# A nanobody against a cyanobacterial Nudix hydrolase domain

The target was a Nudix hydrolase domain-containing protein from Cyanobacteriota, possibly represented here by a single domain. The site combined a stretch of β-strand and its adjoining loop with the face of a nearby helix.

Target sequence: MRSHKKYSYPQLSPTNIEDKDTKFPLQVALVIVYQEDNFLLQLRDNRSTIAYPDHWGLFGGHIESGETPEQALKRELVEEINYKVPNPMKFRVYNEPNITRYLYSSPLTVAIEQLVLQEGVDFGLVPVNMIKQGRCYSPKTDQVHPIGKVHRAILLDFFEYNLKQKENIMITSTHA

Starting nanobody sequence: EVQLVESGGGLVQAGGSLRLSCVASGITSLSKSMAWYRQPPGNERDWVATIFGSVPIYADSVKGRFTVSRDNAKNTLYLQMNSLEPEDTATYYCWDSKRRIWGQGTLVTVSS

Backbone model:
Amino acid sequence: MRSHKKYSYPQLSPTNIEDKDTKFPLQVALVIVYQEDNFLLQLRDNRSTIAYPDHWGLFGGHIESGETPEQALKRELVEEINYKVPNPMKFRVYNEPNITRYLYSSPLTVAIEQLVLQEGVDFGLVPVNMIKQGRCYSPKTDQVHPIGKVHRAILLDFFEYNLKQKENIMITSTHA
Amino acid sequence: EVQLVESGGGLVQAGGSLRLSCVASGITSLSKSMAWYRQPPGNERDWVATIFGSVPIYADSVKGRFTVSRDNAKNTLYLQMNSLEPEDTATYYCWDSKRRIWGQGTLVTVSS
């Protein structure tokens, strides 16, 4: 069941691809679960085999053979926090030379108290102001931890996209 | 055919500044995700900066010194490099995410 391997930007420099047992580009599916301007993030544990240990990041993971990106993120959310995310919406695909990230979004459809963390150290709804600062407090560790740089940028891209959609709706709907 | 052409490289003394440009031709718009990479002499290509829409991220080694930006009207990606150090010596490449293509590179040499 363990699919906790998460990518990291500094790891994008391949050595000798022809001799590697790793397929490139790596395929990952990630999901932005939100409630208003708060985003559901996971604090990763401090194991040397994962990207960005001790950092906050998005839920998701590797896309397995035969899965669509949507199937992968749904499987990962059940594995990581016991959450059956309904009808996630495709947001964007972020391509790097060695990794492709399929991003989806969904409103949080259950009370946060119904979620059960099954991987990682902590989780919670992180306000956009903390995402802008790039760090957030963890009650379980009683420490402040950084947010992974790539996931932070994706979250801010999503937040900016949503602000533009809200502004467009207001402009077309004002004084109706 | 889509092409990316970097320019603005050259020889500069440590502490100096350079501005790189990456001009895309054969397209109507840059990809939402654009990036800069660099390849130091004798080394692998390393990530420098990415811009997702208008949101930039940077490698730790360049944060606070480099700024990535874009001008969509000119189909151009920029990298402003300040407080240059000899370790910044490399060939700099731009990357277009949607099209999965590299530019041809521009050499930056920082002398001490």
């Amino acid at each position: 069941m363990r699919s906790h391997k998460k990518y990291s930007y500094p790891q994008l420099s391949p050595t000798n691809i022809e001799d590697k047992d790793t397929k490139f580009p790596l395929q990952v599916a990630l999901v932005i679960v939100y409630q208003e301007d708060n985003f559901l993030l996971q604090l990763r544990d401090n194991r040397s085999t994962i990207a960005y240990p001790d950092h906050w990041g998005l839920f998701g993971g590797h896309i397995e053979s035969g899965e669509t990106p949507e199937q992968a993120l749904k499987r990962e959310l059940v594995e990581e926090i016991n959450y059956k995310v309904p009808n996630p919406m495709k947001f964007r695909v972020y391509n790097e030379p060695n990794i492709t990230r399929y991003l989806y979004s969904s409103p949080l459809t259950v009370a946060i108290e119904q979620l059960v963390l099954q991987e990682g150290v902590d989780f919670g709804l992180v306000p956009v102001n903390m995402i802008k600062q790039g760090r957030c407090y963890s009650p379980k560790t009683d420490q402040v931890h950084p947010i992974g740089k790539v996931h932070r940028a994706i979250l801010l891209d999503f937040f900016e996209y949503n602000l533009k959609q809200k502004e467009n709706i207001m402009i077309t709907s004002t004084h109706a | 055919e889509v092409q990316l052409v970097e320019s603005g490289g050259g020889l500069v003394q440590a502490g100096g500044s350079l501005r790189l440009s990456c001009v895309a031709s054969g397209i109507t718009s840059l990809s939402k995700s654009m990036a800069w990479y660099r390849q130091p002499p004798g080394n692998e290509r390393d990530w420098v900066a990415t811009i997702f829409g208008s949101v930039p991220i940077y490698a730790d080694s360049v944060k606070g010194r480099f700024t990535v930006s874009r001008d969509n009207a000119k189909n151009t990606l920029y990298l402003q490099m300040n407080s240059l150090e000899p370790e910044d010596t490399a060939t700099y490449y731009c990357w277009d995410s949607k099209r999965r293509i590299w530019g041809q590179g521009t050499l930056v040499t920082v002398s001490s």

All structures and changes in binding were predicted by computer, and none was measured. Residues are numbered sequentially along each chain, not by an antibody scheme.

In the starting complex, the binder's CDR2 lay against the target helix from K149 to E160, while its CDR3 met the segment around target N95. Binder framework residues Y37 and W102 rested on target P97. Each trial made one or more replacements in the working design, the best binder up to that point, and was compared with it.

## Trial 1: T50A, F52W and S97N

Together, T50A, F52W and S97N were predicted to be strongly deleterious, and the starting design was retained. Binder F52 had rested against target Y94 and A153, S97 had hydrogen-bonded to the backbone of target N95, and T50 had made no consistent contact. The variant could not be placed reliably, and no single replacement could be blamed.

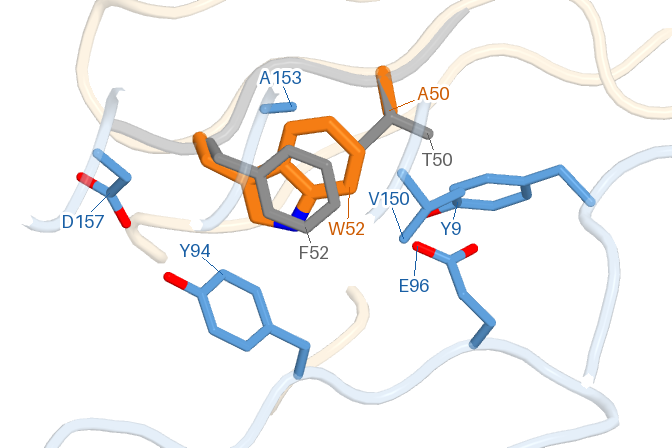
F52W and T50A are overlaid on the earlier pose, with old side chains gray, new ones orange and target residues, including Y94 and A153, blue. Dashes in these pictures mark polar contacts in a single prediction; the text counts only contacts that most of the models share.

## Trial 2: T50I, F52Y and R100Y

The calculation strongly disfavored the combination of T50I, F52Y and R100Y. Binder R100 had lain against target N95 and hydrogen-bonded to it, so this contact and the packing of binder F52 were altered at once. With no dependable binding mode to inspect, the cause remained open.

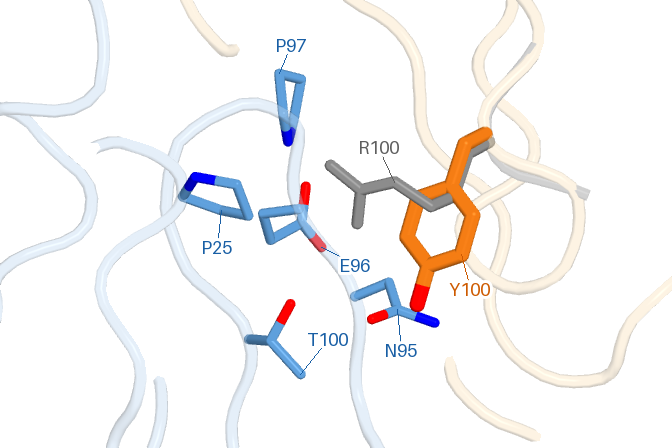
R100Y is superimposed on the earlier pose near target N95, E96, P97 and T100.

## Trial 3: G53H

G53H was expected to reduce affinity greatly. The binder's glycine had only grazed target D157, and the histidine variant found no convincing placement. Glycine needs little room and permits unusual backbone angles, either of which may have mattered in this part of CDR2.

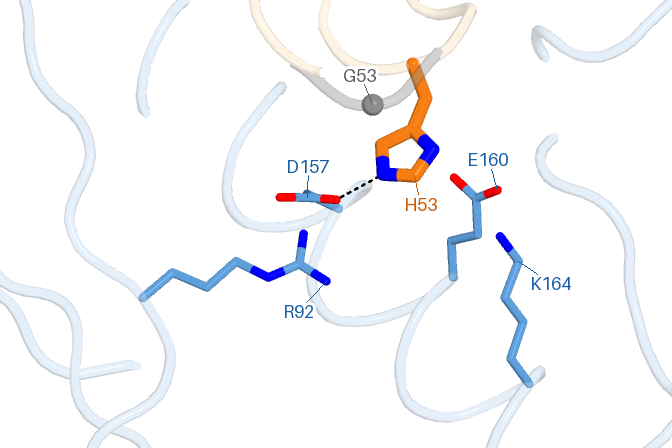
G53H is shown with target R92, D157, E160 and K164.

## Trial 4: I57N

I57N was predicted to destabilize the complex severely. Binder I57 had covered target K149 and V150 on the helix. Asparagine is similar in size but polar and differently shaped, so loss of a close nonpolar fit was a plausible cause, although the new geometry was too uncertain to confirm it.

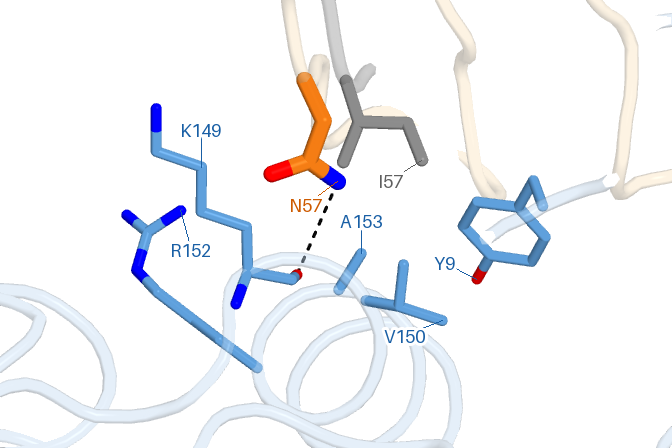
I57N appears beside target K149, V150 and A153.

## Trial 5: Y58F

Y58F was strongly favored by the calculation and entered the working design. Both residues hydrogen-bonded to target K149 through the binder's backbone, so removing the hydroxyl left the direct contact unchanged. The nanobody shifted, however, and its F52 gained packing against target I154. The benefit may have come from this repositioning, since the contacts of position 58 did not explain it.

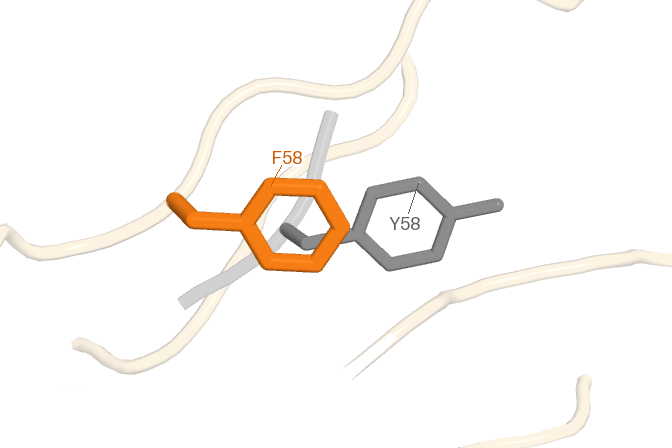
Y58F is shown with no target residue near enough to be drawn.

## Trial 6: S33Y, G53D and F58S

A large reduction in affinity was expected from S33Y, G53D and F58S, and none was kept. Binder S33 had touched target Y94; in the shifted complex, tyrosine also reached target N95 and E96, hydrogen-bonding to the latter. Binder S58 preserved the backbone bond to target K149. The new D53 formed a salt bridge with target K164 but sat near target D157. Repulsion between the carboxylates may have contributed, though it was not tested separately.

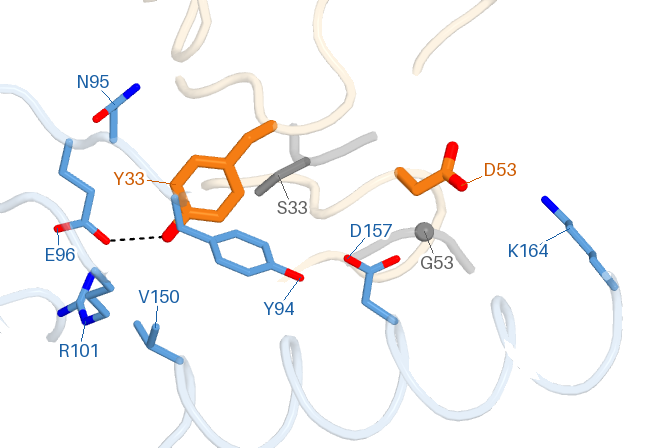
S33Y and G53D are shown with target Y94, N95, E96, D157 and K164.

## Trial 7: R100H

R100H was predicted to be highly deleterious. In the working design, binder R100 hydrogen-bonded to both N95 and T100 of the target. The variant had no well-defined placement, but the shorter, mostly uncharged histidine probably could not reproduce arginine's reach and arrangement of donors.

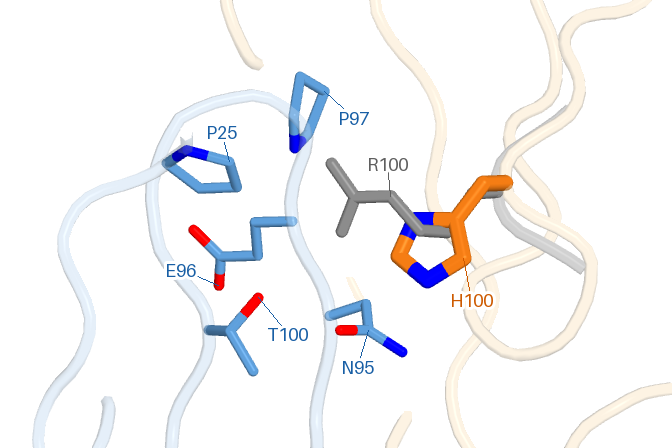
R100H is laid onto the earlier pose beside target N95, P97 and T100.

## Trial 8: F52M

F52M was expected to enhance affinity and was carried forward. Methionine contacted the same target residues as phenylalanine: Y94, A153 and I154. Its flexible, nonpolar chain may have fitted more comfortably between strand and helix than a rigid ring. Elsewhere, binder R100 exchanged its hydrogen bond to target T100 for bonds to the backbone of target E96 and P97.

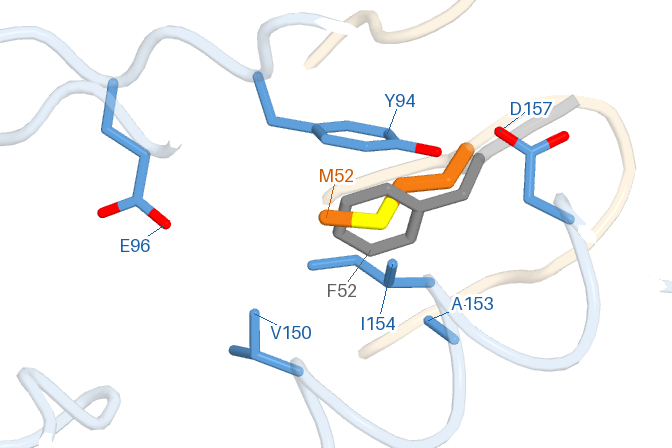
F52M is shown among target Y94, V150, A153 and I154.

## Trial 9: I57F, S97G and K98Q

The set I57F, S97G and K98Q was strongly disfavored by the calculation. Binder I57 had contacted target K149, V150 and A153, whereas phenylalanine traded K149 for target L12. Binder G97 kept its main-chain bond to target N95 but lost serine's additional hydrogen bonding and packing. Binder position 98 stayed marginal, brushing target N95 and now V93. Either of the first two changes could have accounted for the result.

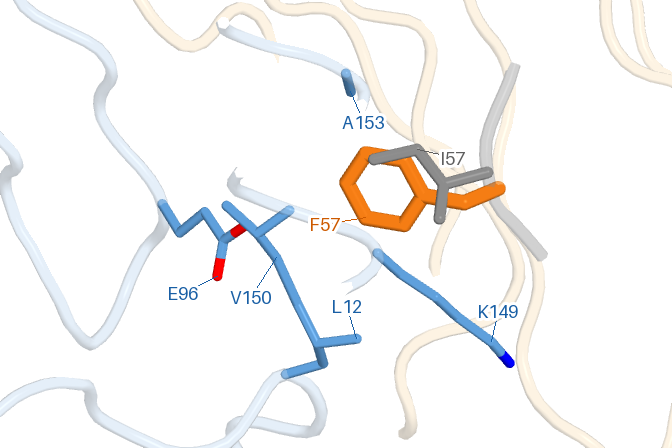
I57F appears with target L12, K149, V150 and A153.

## Trial 10: I57M

Marked destabilization of the complex was predicted for I57M. Methionine still lay against target K149, V150 and A153, while binder R100 returned from the backbone of target E96 and P97 to target T100. These contacts did not readily explain so large a loss. Together with I57N, the result suggested that isoleucine's branched shape mattered as well as its hydrophobicity.

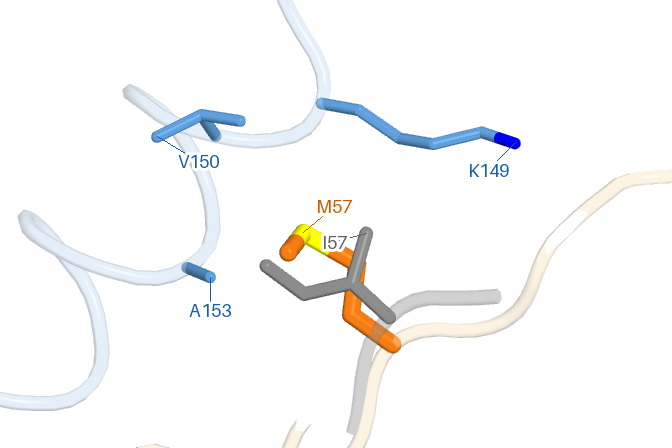
I57M is shown against target K149, V150 and A153.

## Trial 11: P56E, F58Y and S97D

P56E, F58Y and S97D were predicted to be roughly neutral as a group, leaving the working design unchanged. The binder shifted, but its position 56 still lacked a consistent partner and position 58 kept its backbone bond to target K149. Binder D97 preserved serine's interactions with target N95 and added packing against target Y94. Reversing Y58F may have been offset by the other replacements, or may have mattered less with binder M52 present.

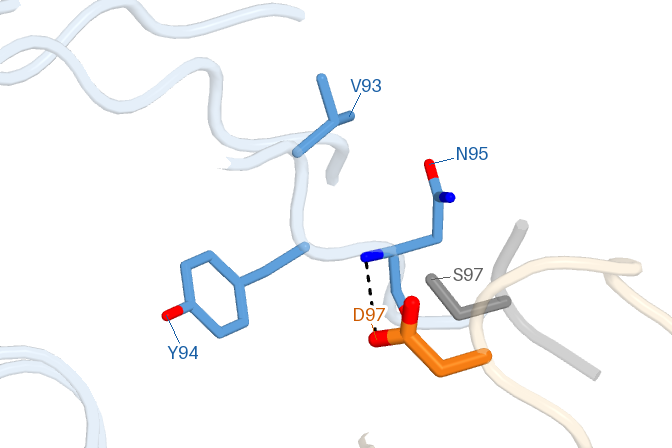
S97D is shown alongside target V93, Y94 and N95.

## Trial 12: S54L, S97Y and R100K

Combining S54L, S97Y and R100K was expected to reduce affinity sharply. All three original binder residues had made hydrogen bonds: S54 to target E160, S97 to target N95, and R100 to target N95 and the backbone just beyond it. Leucine lacks a hydroxyl, tyrosine holds one much farther out, and lysine has fewer donors than arginine. Any of these might have mattered, but no trustworthy complex emerged.

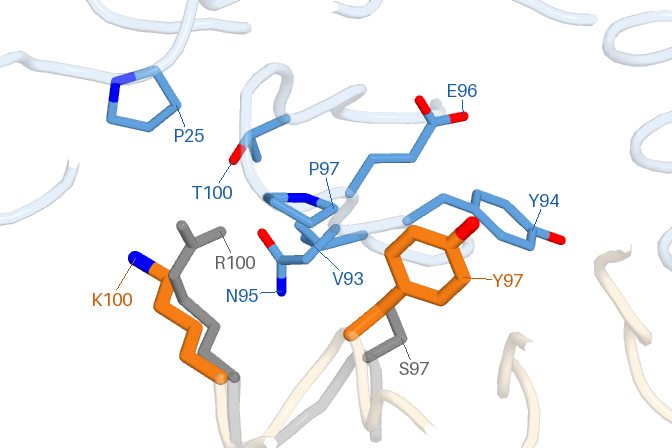
R100K and S97Y are overlaid on the earlier pose near target Y94, N95, E96 and P97.

## Trial 13: I57L, W95T and K98R

The replacements I57L, W95T and K98R were predicted to be severely deleterious. Binder W95 had hydrogen-bonded to the backbone of target N95 while covering target E96 and P97, a double role that threonine was unlikely to fill. Leucine also moved the branch point at binder position 57, while K98 had been peripheral. The variant's orientation was unresolved, and the effects could not be separated.

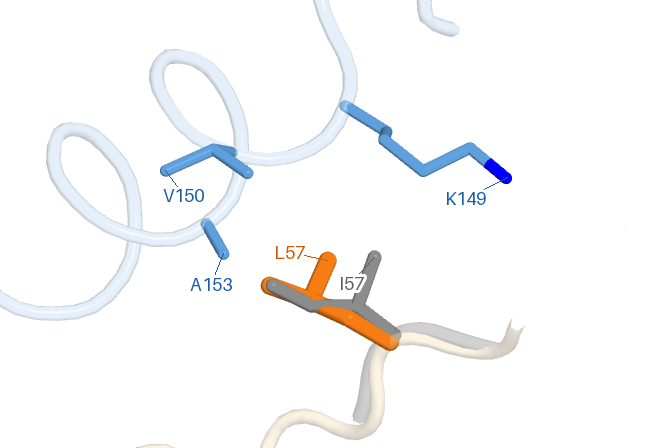
I57L is superimposed on the earlier pose beside target K149, V150 and A153.

## Trial 14: K32T, S97D and K98Q

K32T, S97D and K98Q were predicted to stabilize the complex, and all three joined the working design. Binder K32 had pressed against the similarly charged target R92, which threonine only skimmed. Binder D97 maintained the hydrogen bonds to target N95, and Q98 touched that residue lightly. As the nanobody shifted, its R100 regained target T100 and its I57 left target K149. Relief of charge repulsion was a reasonable explanation, but the gain belonged to the group.

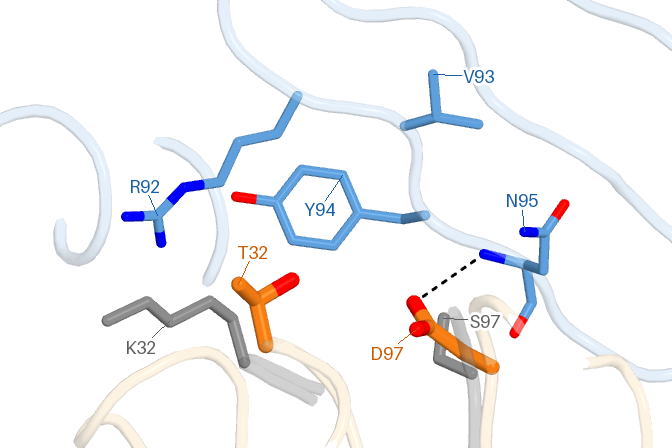
S97D and K32T are shown with target R92, V93, Y94 and N95.

## Trial 15: M52W

The calculation heavily disfavored M52W. Binder M52 had nestled against target Y94, A153 and I154, and the tryptophan variant could not be positioned with confidence. Tryptophan had appeared here in trial 1, but now acted alone. A space that accepted phenylalanine and preferred methionine was probably too small for an indole ring.

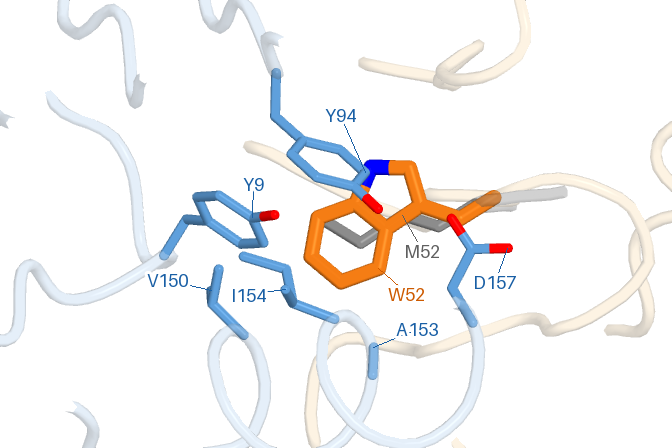
M52W is laid onto the earlier pose among target Y94, A153 and I154.

## Trial 16: R100I

A steep reduction in affinity was expected for R100I. Isoleucine's side chain could not supply the hydrogen bonds that binder R100 made to target N95 and T100. Their loss probably contributed, although no reliable arrangement of the variant was obtained.

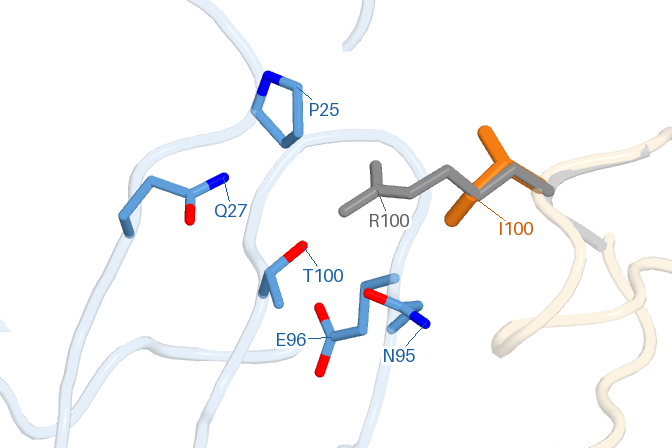
R100I is overlaid on the earlier pose near target P25, N95 and T100.

## Trial 17: I57F

On its own, I57F was predicted to destabilize the complex greatly. Binder I57 had fitted against target V150 and A153, and with phenylalanine the binding mode became uncertain. The ring was presumably the wrong shape for this patch, and may also have contributed to the loss in trial 9.

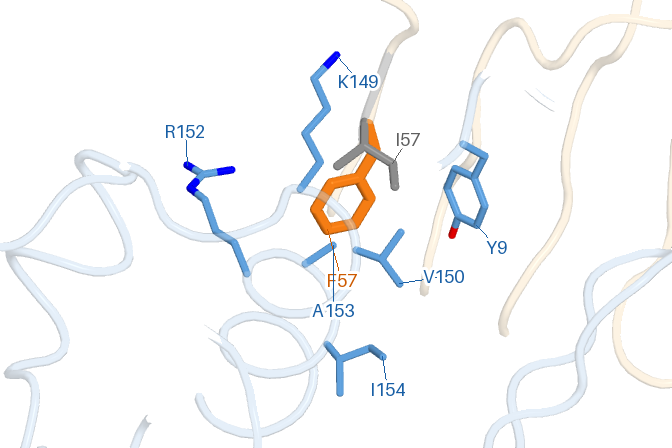
I57F is superimposed on the earlier pose with target K149, V150, A153 and I154.

## Trial 18: R100S

R100S was predicted to be deleterious, though less severely than histidine or isoleucine here, and was not kept. Serine only brushed target N95 and lost arginine's hydrogen bonds to target N95 and T100, while binder I57 recovered contact with target K149. A small polar residue may have been easier to accommodate, even though it could not do arginine's job.

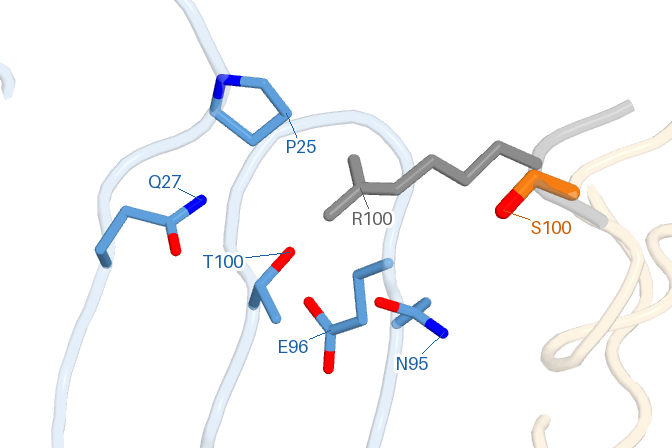
R100S is shown with target P25, N95, E96 and T100.

## The final design and the preferences of the site

The best design came from trial 14 and carried K32T, F52M, Y58F, S97D and K98Q. The calculation strongly favored it over the starting nanobody, and its interface was predicted with confidence.

Final sequence: EVQLVESGGGLVQAGGSLRLSCVASGITSLSTSMAWYRQPPGNERDWVATIMGSVPIFADSVKGRFTVSRDNAKNTLYLQMNSLEPEDTATYYCWDDQRRIWGQGTLVTVSS

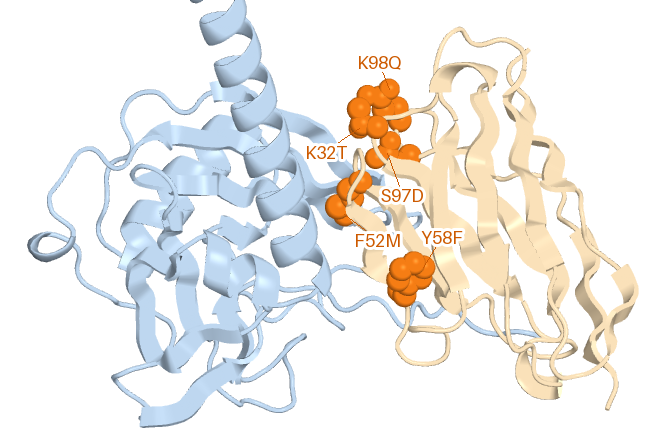
The final complex is shown with the target pale blue, the binder pale orange and the side chains that differ from the start as orange spheres.

On the target helix, the predictions favored nonpolar side chains of closely matched shape. Methionine was the best residue tried at binder position 52, between target Y94, A153 and I154, as was isoleucine at position 57, over target V150 and A153. Binder V55 extended this packing to target L156. Around it, binder S54 hydrogen-bonded to target E160 and binder D60 formed a salt bridge with target K149, though none of these three positions was tested alone. Phenylalanine was favored at binder position 58, apparently indirectly.

Along the target strand, the predictions favored hydrogen bonding centered on N95. The binder supplied it through tryptophan at 95, serine or aspartate at 97 and arginine at 100, while its aromatic Y37, W95 and W102 packed against target P97.

The predictions argued against tryptophan at binder position 52, larger residues in place of G53, polar or differently shaped side chains at 57, and shorter substitutes for R100. More tentatively, because the evidence came from combined replacements, they favored keeping positive charge away from target R92 and negative charge away from target D157.